# Side-chain changes in a minibinder against an ECF sigma factor

A glutamine stands in the middle of this helical binding site, with acidic residues to one side and a largely hydrophobic surface to the other. It belongs to the target, an ECF-subfamily RNA polymerase sigma-70 factor from Eubacteriales.

Target sequence: MAPSEKMNEITRLVEQYGDDVMRTAYVMLKSKELAEDAYQETFLRLCRYYDSYRKECSEKTWITGIVINVCRDFLRSAWKKRVTVTDDFSAQISESDTQEIVEKKDEKEELLRSIMKLPDKYREMIHLYYYQELDIKEISRILKIPGGTVKSRLFKARNLLAGMLGGEANG

Starting 63-residue minibinder: MSEREKLKEAMRELPREYVQVALKLLEKGDSESEEKLEEAHEYFRKKRSKYFKEFEELEEEER

Structure prediction before any mutation:
Amino acid sequence: MAPSEKMNEITRLVEQYGDDVMRTAYVMLKSKELAEDAYQETFLRLCRYYDSYRKECSEKTWITGIVINVCRDFLRSAWKKRVTVTDDFSAQISESDTQEIVEKKDEKEELLRSIMKLPDKYREMIHLYYYQELDIKEISRILKIPGGTVKSRLFKARNLLAGMLGGEANG
Amino acid sequence: MSEREKLKEAMRELPREYVQVALKLLEKGDSESEEKLEEAHEYFRKKRSKYFKEFEELEEEER
Repeated sequence: MAPSEKMNEITRLVEQYGDDVMRTAYVMLKSKELAEDAYQETFLRLCRYYDSYRKECSEKTWITGIVINVCRDFLRSAWKKRVTVTDDFSAQISESDTQEIVEKKDEKEELLRSIMKLPDKYREMIHLYYYQELDIKEISRILKIPGGTVKSRLFKARNLLAGMLGGEANG
Repeated sequence: MSEREKLKEAMRELPREYVQVALKLLEKGDSESEEKLEEAHEYFRKKRSKYFKEFEELEEEER
């Protein structure tokens, strides 16, 4: 692909999927600062690997896989830094998340808050299936787990989420 | 155009600008370009952080 065509295509991908990438990073990392860094790193990797994208899956599946891998790398790095320097990281995350949650009363934002309280495995599952609208096969490819595991995690995630919403969804 | 709208526009353009810089440096692929790529990464990180702080300040003034 000619360099100018590659530039145009990657710019289109950034414009089309940028919000999804940022939201996925936020759901995974639970930190605005880390999510913004992961967002930028995702686009760097998109630039590096665009020529390797063989179109065997949708653009959305491919890009979502990239941001998930970036987030997992960040979590491994944050774990190592937390072993050596722990206090500052935790305080910054708490203050930012608390302020935004209190100021939003939209029904959709209440659902997001409930999703963010789920354990990591179930939180990512709900996000990928319902918000990103990926099917079982695509999620299995991204997370590198069997389709049966995807199905069982979705089932458990739905039950946990229903319990959090206080029985309005018939518990 | 208001200060808030100018700031929102600038924030939307940051990822486009970053990708354009990153692609040019990746095409060269030498060690000097890798150093410049790291410098660009930090430049855009700081610029994004500055815009977010300015946006938060404008929202506080409207409260």

Every structure and binding outcome described here was predicted, and none was measured. Target residues are always identified as such; all others belong to the binder.

Initially, the binder's first helix laid P15, V19, L23 and L26 along the hydrophobic surface. Its second helix met the glutamine, target Q40, and the acidic target pair E36 and D37. Each step modified the best design so far, the incumbent, and was judged against it.

## Step 1. P15A+E34R+H41D

Predicted binding after P15A+E34R+H41D was weaker. Proline had rested against target V14, Y39 and F43, whereas alanine only grazed the valine. R34 lost the salt bridge to target R48, and D41 kept its hydrogen bonds to target Q40 without the histidine's packing. The binder also shifted, and no single change could be blamed.

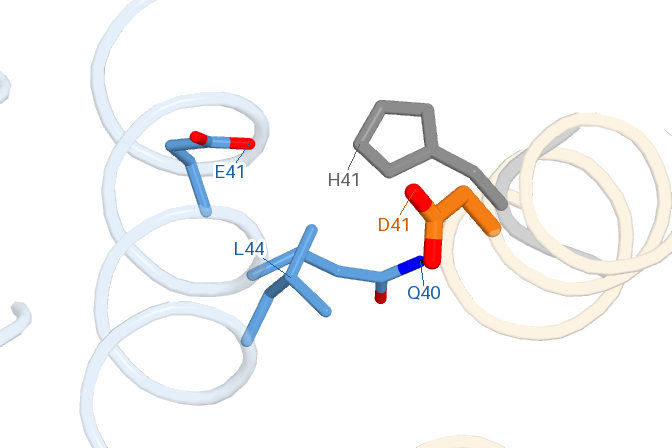
H41D near target Q40, E41 and L44, with the old side chain gray, the new one orange and target residues blue. Throughout, dashed lines are the polar contacts of just the one model drawn; the text counts only contacts that most of the models share.

## Step 2. R48F

Incorporating R48F was predicted to reduce affinity sharply. In the second helix, the arginine had formed salt bridges with target E36 and D37 and a hydrogen bond with target Q40. Phenylalanine can supply neither, and no reliable complex emerged. Its rigid ring may have been ill suited to these polar surroundings.

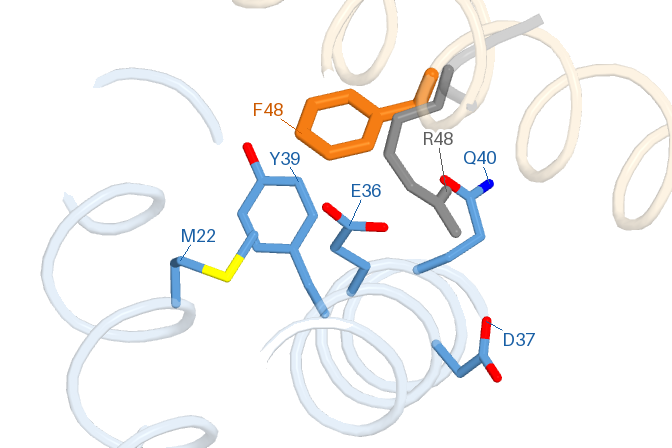
R48F beside target M22, E36, D37, Y39 and Q40.

## Step 3. A22I

Introducing A22I decreased the binder's computed affinity. The first-helix alanine had only brushed target L44 and C47. Isoleucine packed against both, but binder L37 lost its contact with target L44, suggesting that the added bulk competed with existing packing.

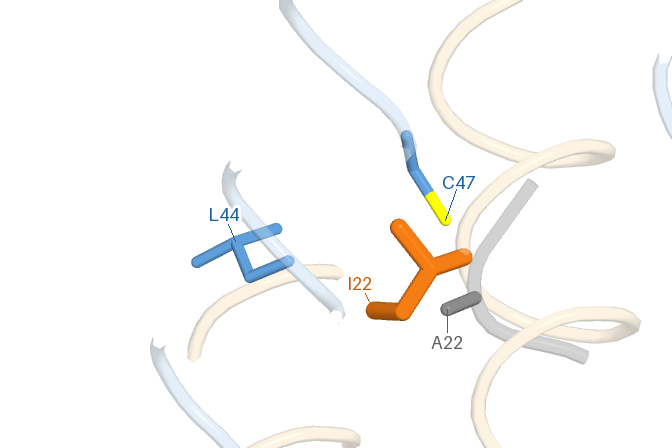
A22I beside target L44 and C47.

## Step 4. Y18F+V21I+R48F

With Y18F+V21I+R48F, modelled affinity worsened greatly. Y18 had lain against target Q40 and L44, while V21 had no persistent partner. The variant could not be placed with confidence, and R48F, already damaging alone, was the likeliest cause.

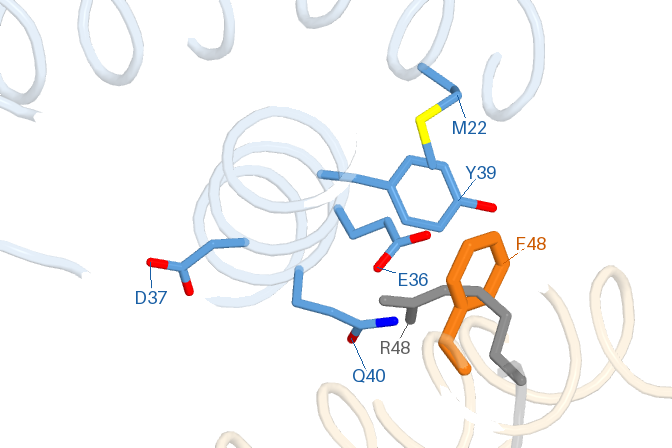
R48F among target M22, E36, D37, Y39 and Q40.

## Step 5. E34R

Carrying E34R, the modelled complex appeared about as stable as the incumbent, which was retained. Reversing the charge removed the salt bridge to target R48 at little apparent cost, pointing to P15A, H41D or the combination as the difficulty in step 1.

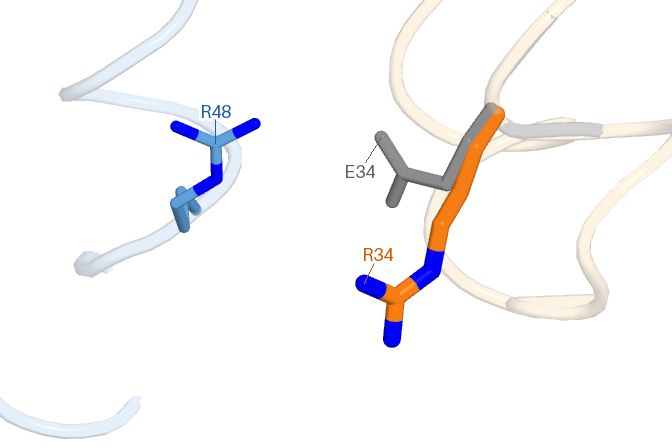
E34R near target R48.

## Step 6. V19Y+R45Y

Predicted binding after V19Y+R45Y was far weaker. V19 had nestled among target I10, F43 and C47, and R45 had paired with target D37. No convincing bound arrangement remained. Crowding at position 19 and loss of charge at position 45 were both plausible causes.

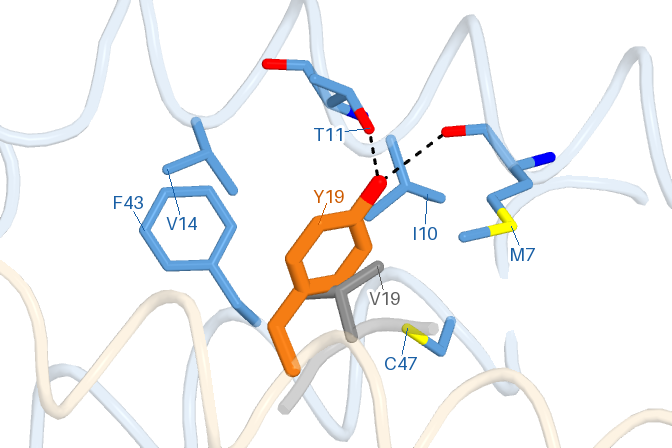
V19Y among target M7, I10, T11, V14, F43 and C47.

## Step 7. S49K+E56D

Incorporating S49K+E56D was predicted to boost affinity, and this design became the incumbent. Neither second-helix position had consistently touched the target. Now K49 formed a salt bridge with target D37, and D56 another with target K32, although P15 lost contact with target Y39. Extended charge pairing probably helped, but the two contributions were not separated.

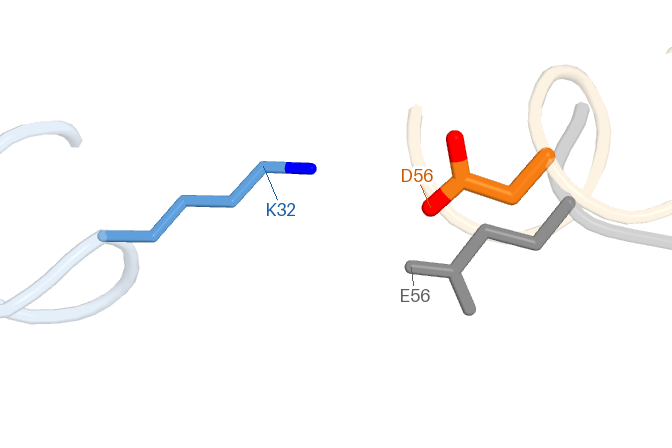
E56D near target K32.

## Step 8. L37M+K49N

Introducing L37M+K49N greatly decreased computed affinity. Flexible methionine replaced the leucine lying against target L44, and neutral asparagine replaced the lysine paired with target D37. Without a dependable model of the complex, the contacts could not show which mattered more.

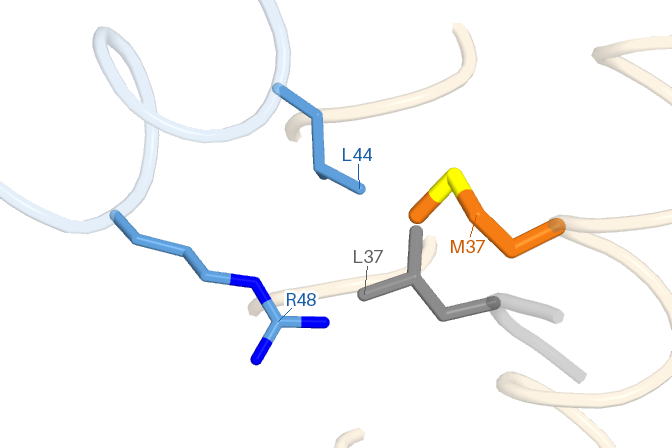
L37M beside target L44 and R48.

## Step 9. H41Y

With H41Y, modelled affinity improved, and the change was carried forward. Tyrosine preserved the histidine's packing and backbone hydrogen bond with target Q40, while also reaching target E41 and L44 and hydrogen bonding to the glutamate. A longer aromatic side chain with a polar tip seemed to suit this mixed surface. Elsewhere, V19 gained contact with target F43, and binder R48 with target Y39.

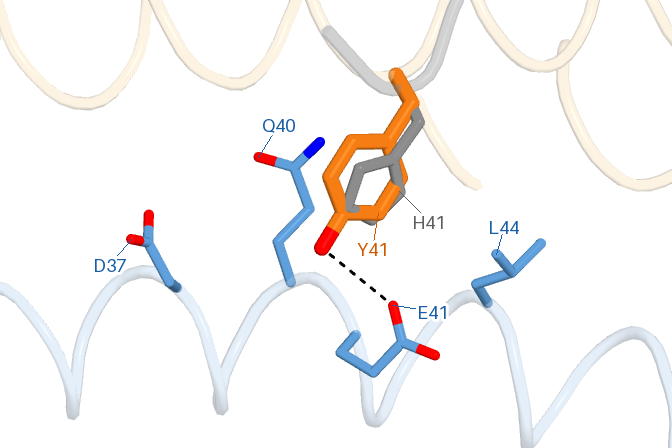
H41Y among target D37, Q40, E41 and L44.

## Step 10. L26E+F44M

Carrying L26E+F44M, the modelled complex appeared far less stable than the incumbent. L26 had covered target C47 and R48, whereas F44 had only skimmed target Q40. The binder's placement became uncertain, perhaps because a carboxylate was costly at a packing position, though F44M could not be excluded.

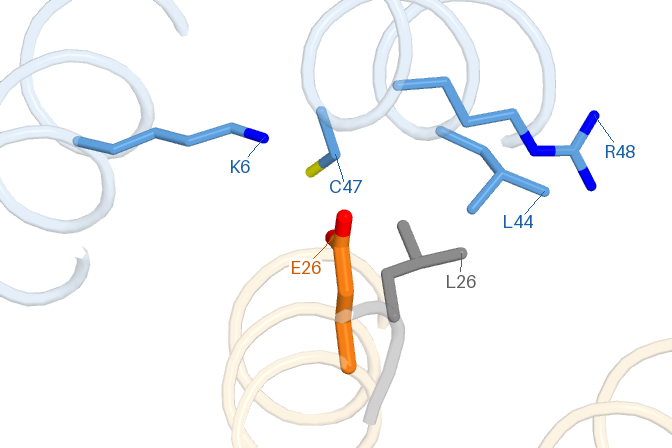
L26E near target K6, L44, C47 and R48.

## Step 11. A10K+L26V+R48L

Predicted binding after A10K+L26V+R48L was about the same, and the incumbent stayed. Position 10 remained without a lasting contact, and V26 kept the leucine's partners. L48 still touched target Y39 but gave up the arginine's polar bonds to target E36, D37 and Q40. New interactions may have compensated: K49 reached target E36 and the backbone of target E33, while E27 paired with target K6.

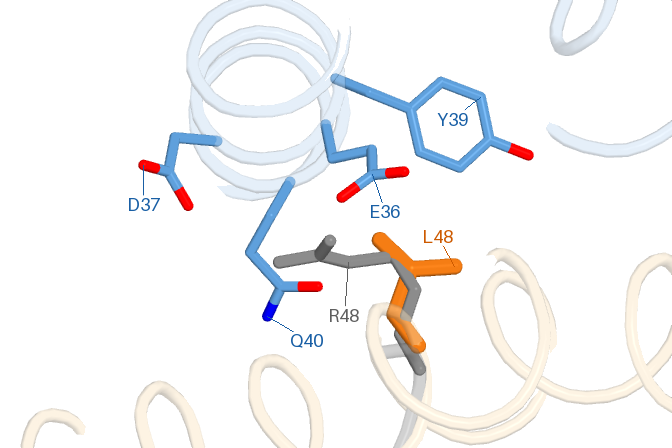
R48L beside target E36, D37, Y39 and Q40.

## Step 12. V19Y+L23N

Incorporating V19Y+L23N was predicted to reduce affinity severely. Both original residues had packed around target I10 and C47, with L23 also covering target K6 and M7. No trustworthy complex resulted. The parallel with step 6 cast suspicion on tyrosine's bulk, but polar asparagine could equally have disrupted this hydrophobic patch.

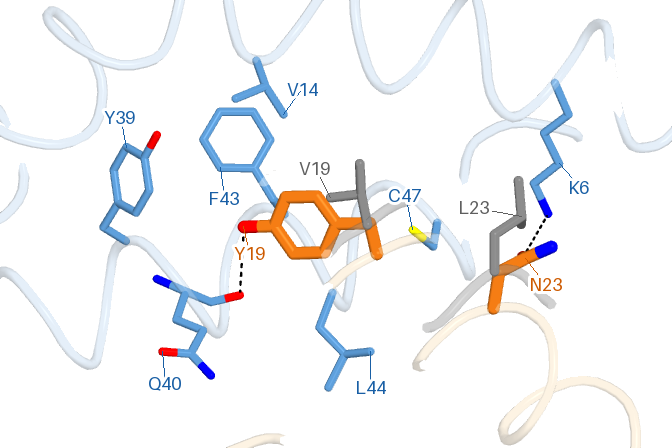
V19Y+L23N with target K6, V14, Y39, Q40, F43, L44 and C47.

## Step 13. R45G+F52D

Introducing R45G+F52D decreased computed affinity. Glycine, which also tends to loosen helices, removed a salt bridge to target D37, and binder R48 lost its bridge to the same residue. F52 had rested on target M22 and E36; aspartate instead paired with target K32 but sat near the negative charge of target E36. The new pairing apparently did not repay these costs.

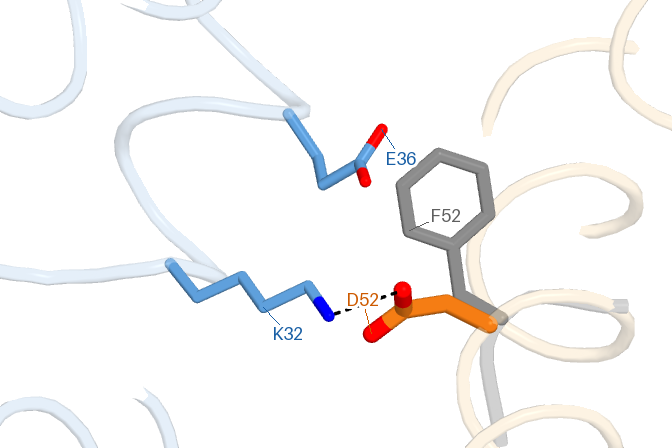
F52D near target K32 and E36, with the old binder superimposed on the new pose.

## Step 14. R16K+Y18F+R48E

With R16K+Y18F+R48E, modelled affinity improved, giving a new incumbent. K16 preserved the salt bridge to target E15, and F18 the packing against target Q40, F43 and L44. E48 retained only the contact with target Y39, while K49 again engaged target E36 and the backbone of target E33. V19 lost contact with target F43. These exchanges did not clearly explain the gain, and no change could be credited alone.

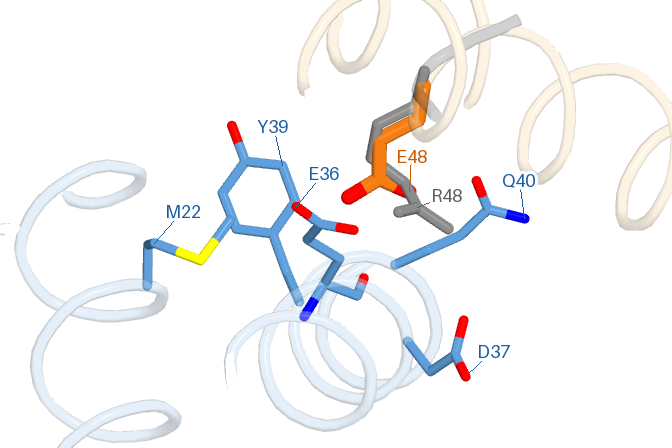
R48E beside target M22, E36, D37, Y39 and Q40.

## Step 15. L26V

Carrying L26V, the modelled complex appeared about as stable as the incumbent, and the change was not kept. Valine still reached target C47 and R48, so a smaller hydrophobic residue seemed sufficient. Contacts gained elsewhere with target K6 and F43 brought no evident advantage.

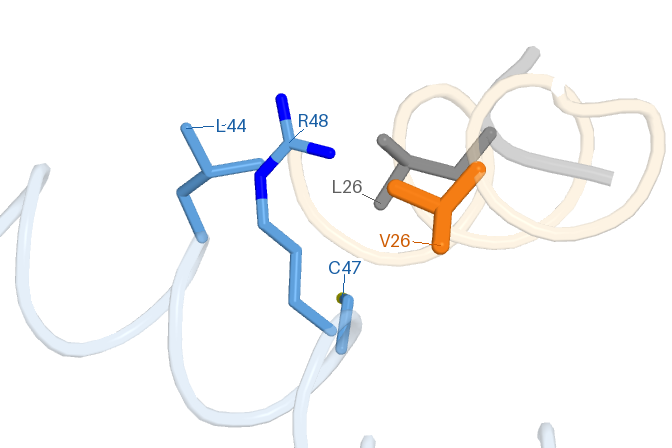
L26V beside target L44, C47 and R48.

## Step 16. E48N

Predicted binding after E48N was essentially unchanged, and E48 was retained. Glutamate had packed against target Y39, whereas asparagine only brushed target E36 and Y39; K49 added a salt bridge to target E33. A negative charge at position 48 therefore seemed unnecessary.

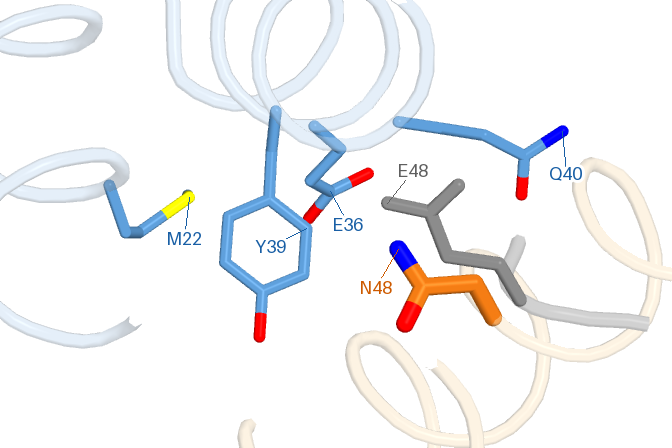
E48N near target M22, E36, Y39 and Q40.

## The resulting design and the target's preferences

The best design came from step 14 and carried R16K+Y18F+H41Y+R48E+S49K+E56D. It was predicted to bind far better than the starting design, with a confidently modelled interface.

Final sequence: MSEREKLKEAMRELPKEFVQVALKLLEKGDSESEEKLEEAYEYFRKKEKKYFKEFDELEEEER

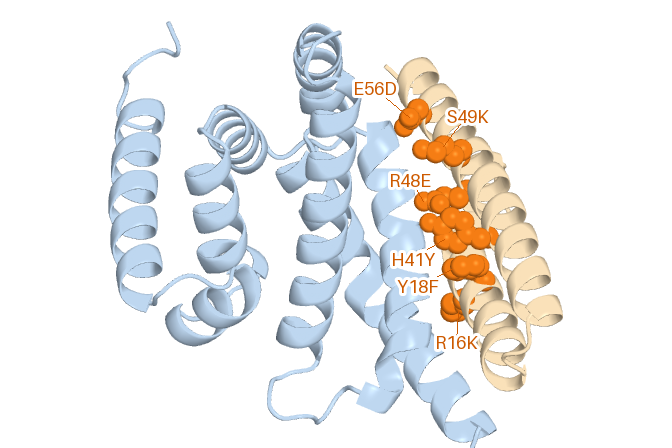
The final complex, with the target pale blue, the binder pale orange and side chains differing from the start shown as orange spheres.

On the first helix, the predictions favored a closely fitted nonpolar face: proline at 15, an aromatic ring at 18, valine at 19, leucine at 23 and leucine or valine at 26, covering target M7, I10, V14, F43, L44 and C47. Alanine was preferred to isoleucine at 22, and a positive residue at 16 paired with target E15. Tyrosine at 19, asparagine at 23 and glutamate at 26 appeared best avoided, although each was tested only alongside another change.

On the second helix, the clearest single predicted gain came from tyrosine at 41, spanning target Q40, E41 and L44. The favored designs also kept leucine at 37 and phenylalanine at 52, with positive residues at 45 and 49 facing the target's acidic patch and aspartate at 56 facing target K32. The salt bridge from position 34 appeared dispensable. In designs containing K49, position 48 accommodated arginine, leucine, glutamate or asparagine; phenylalanine, tried only before that lysine was present, was the residue the predictions argued against.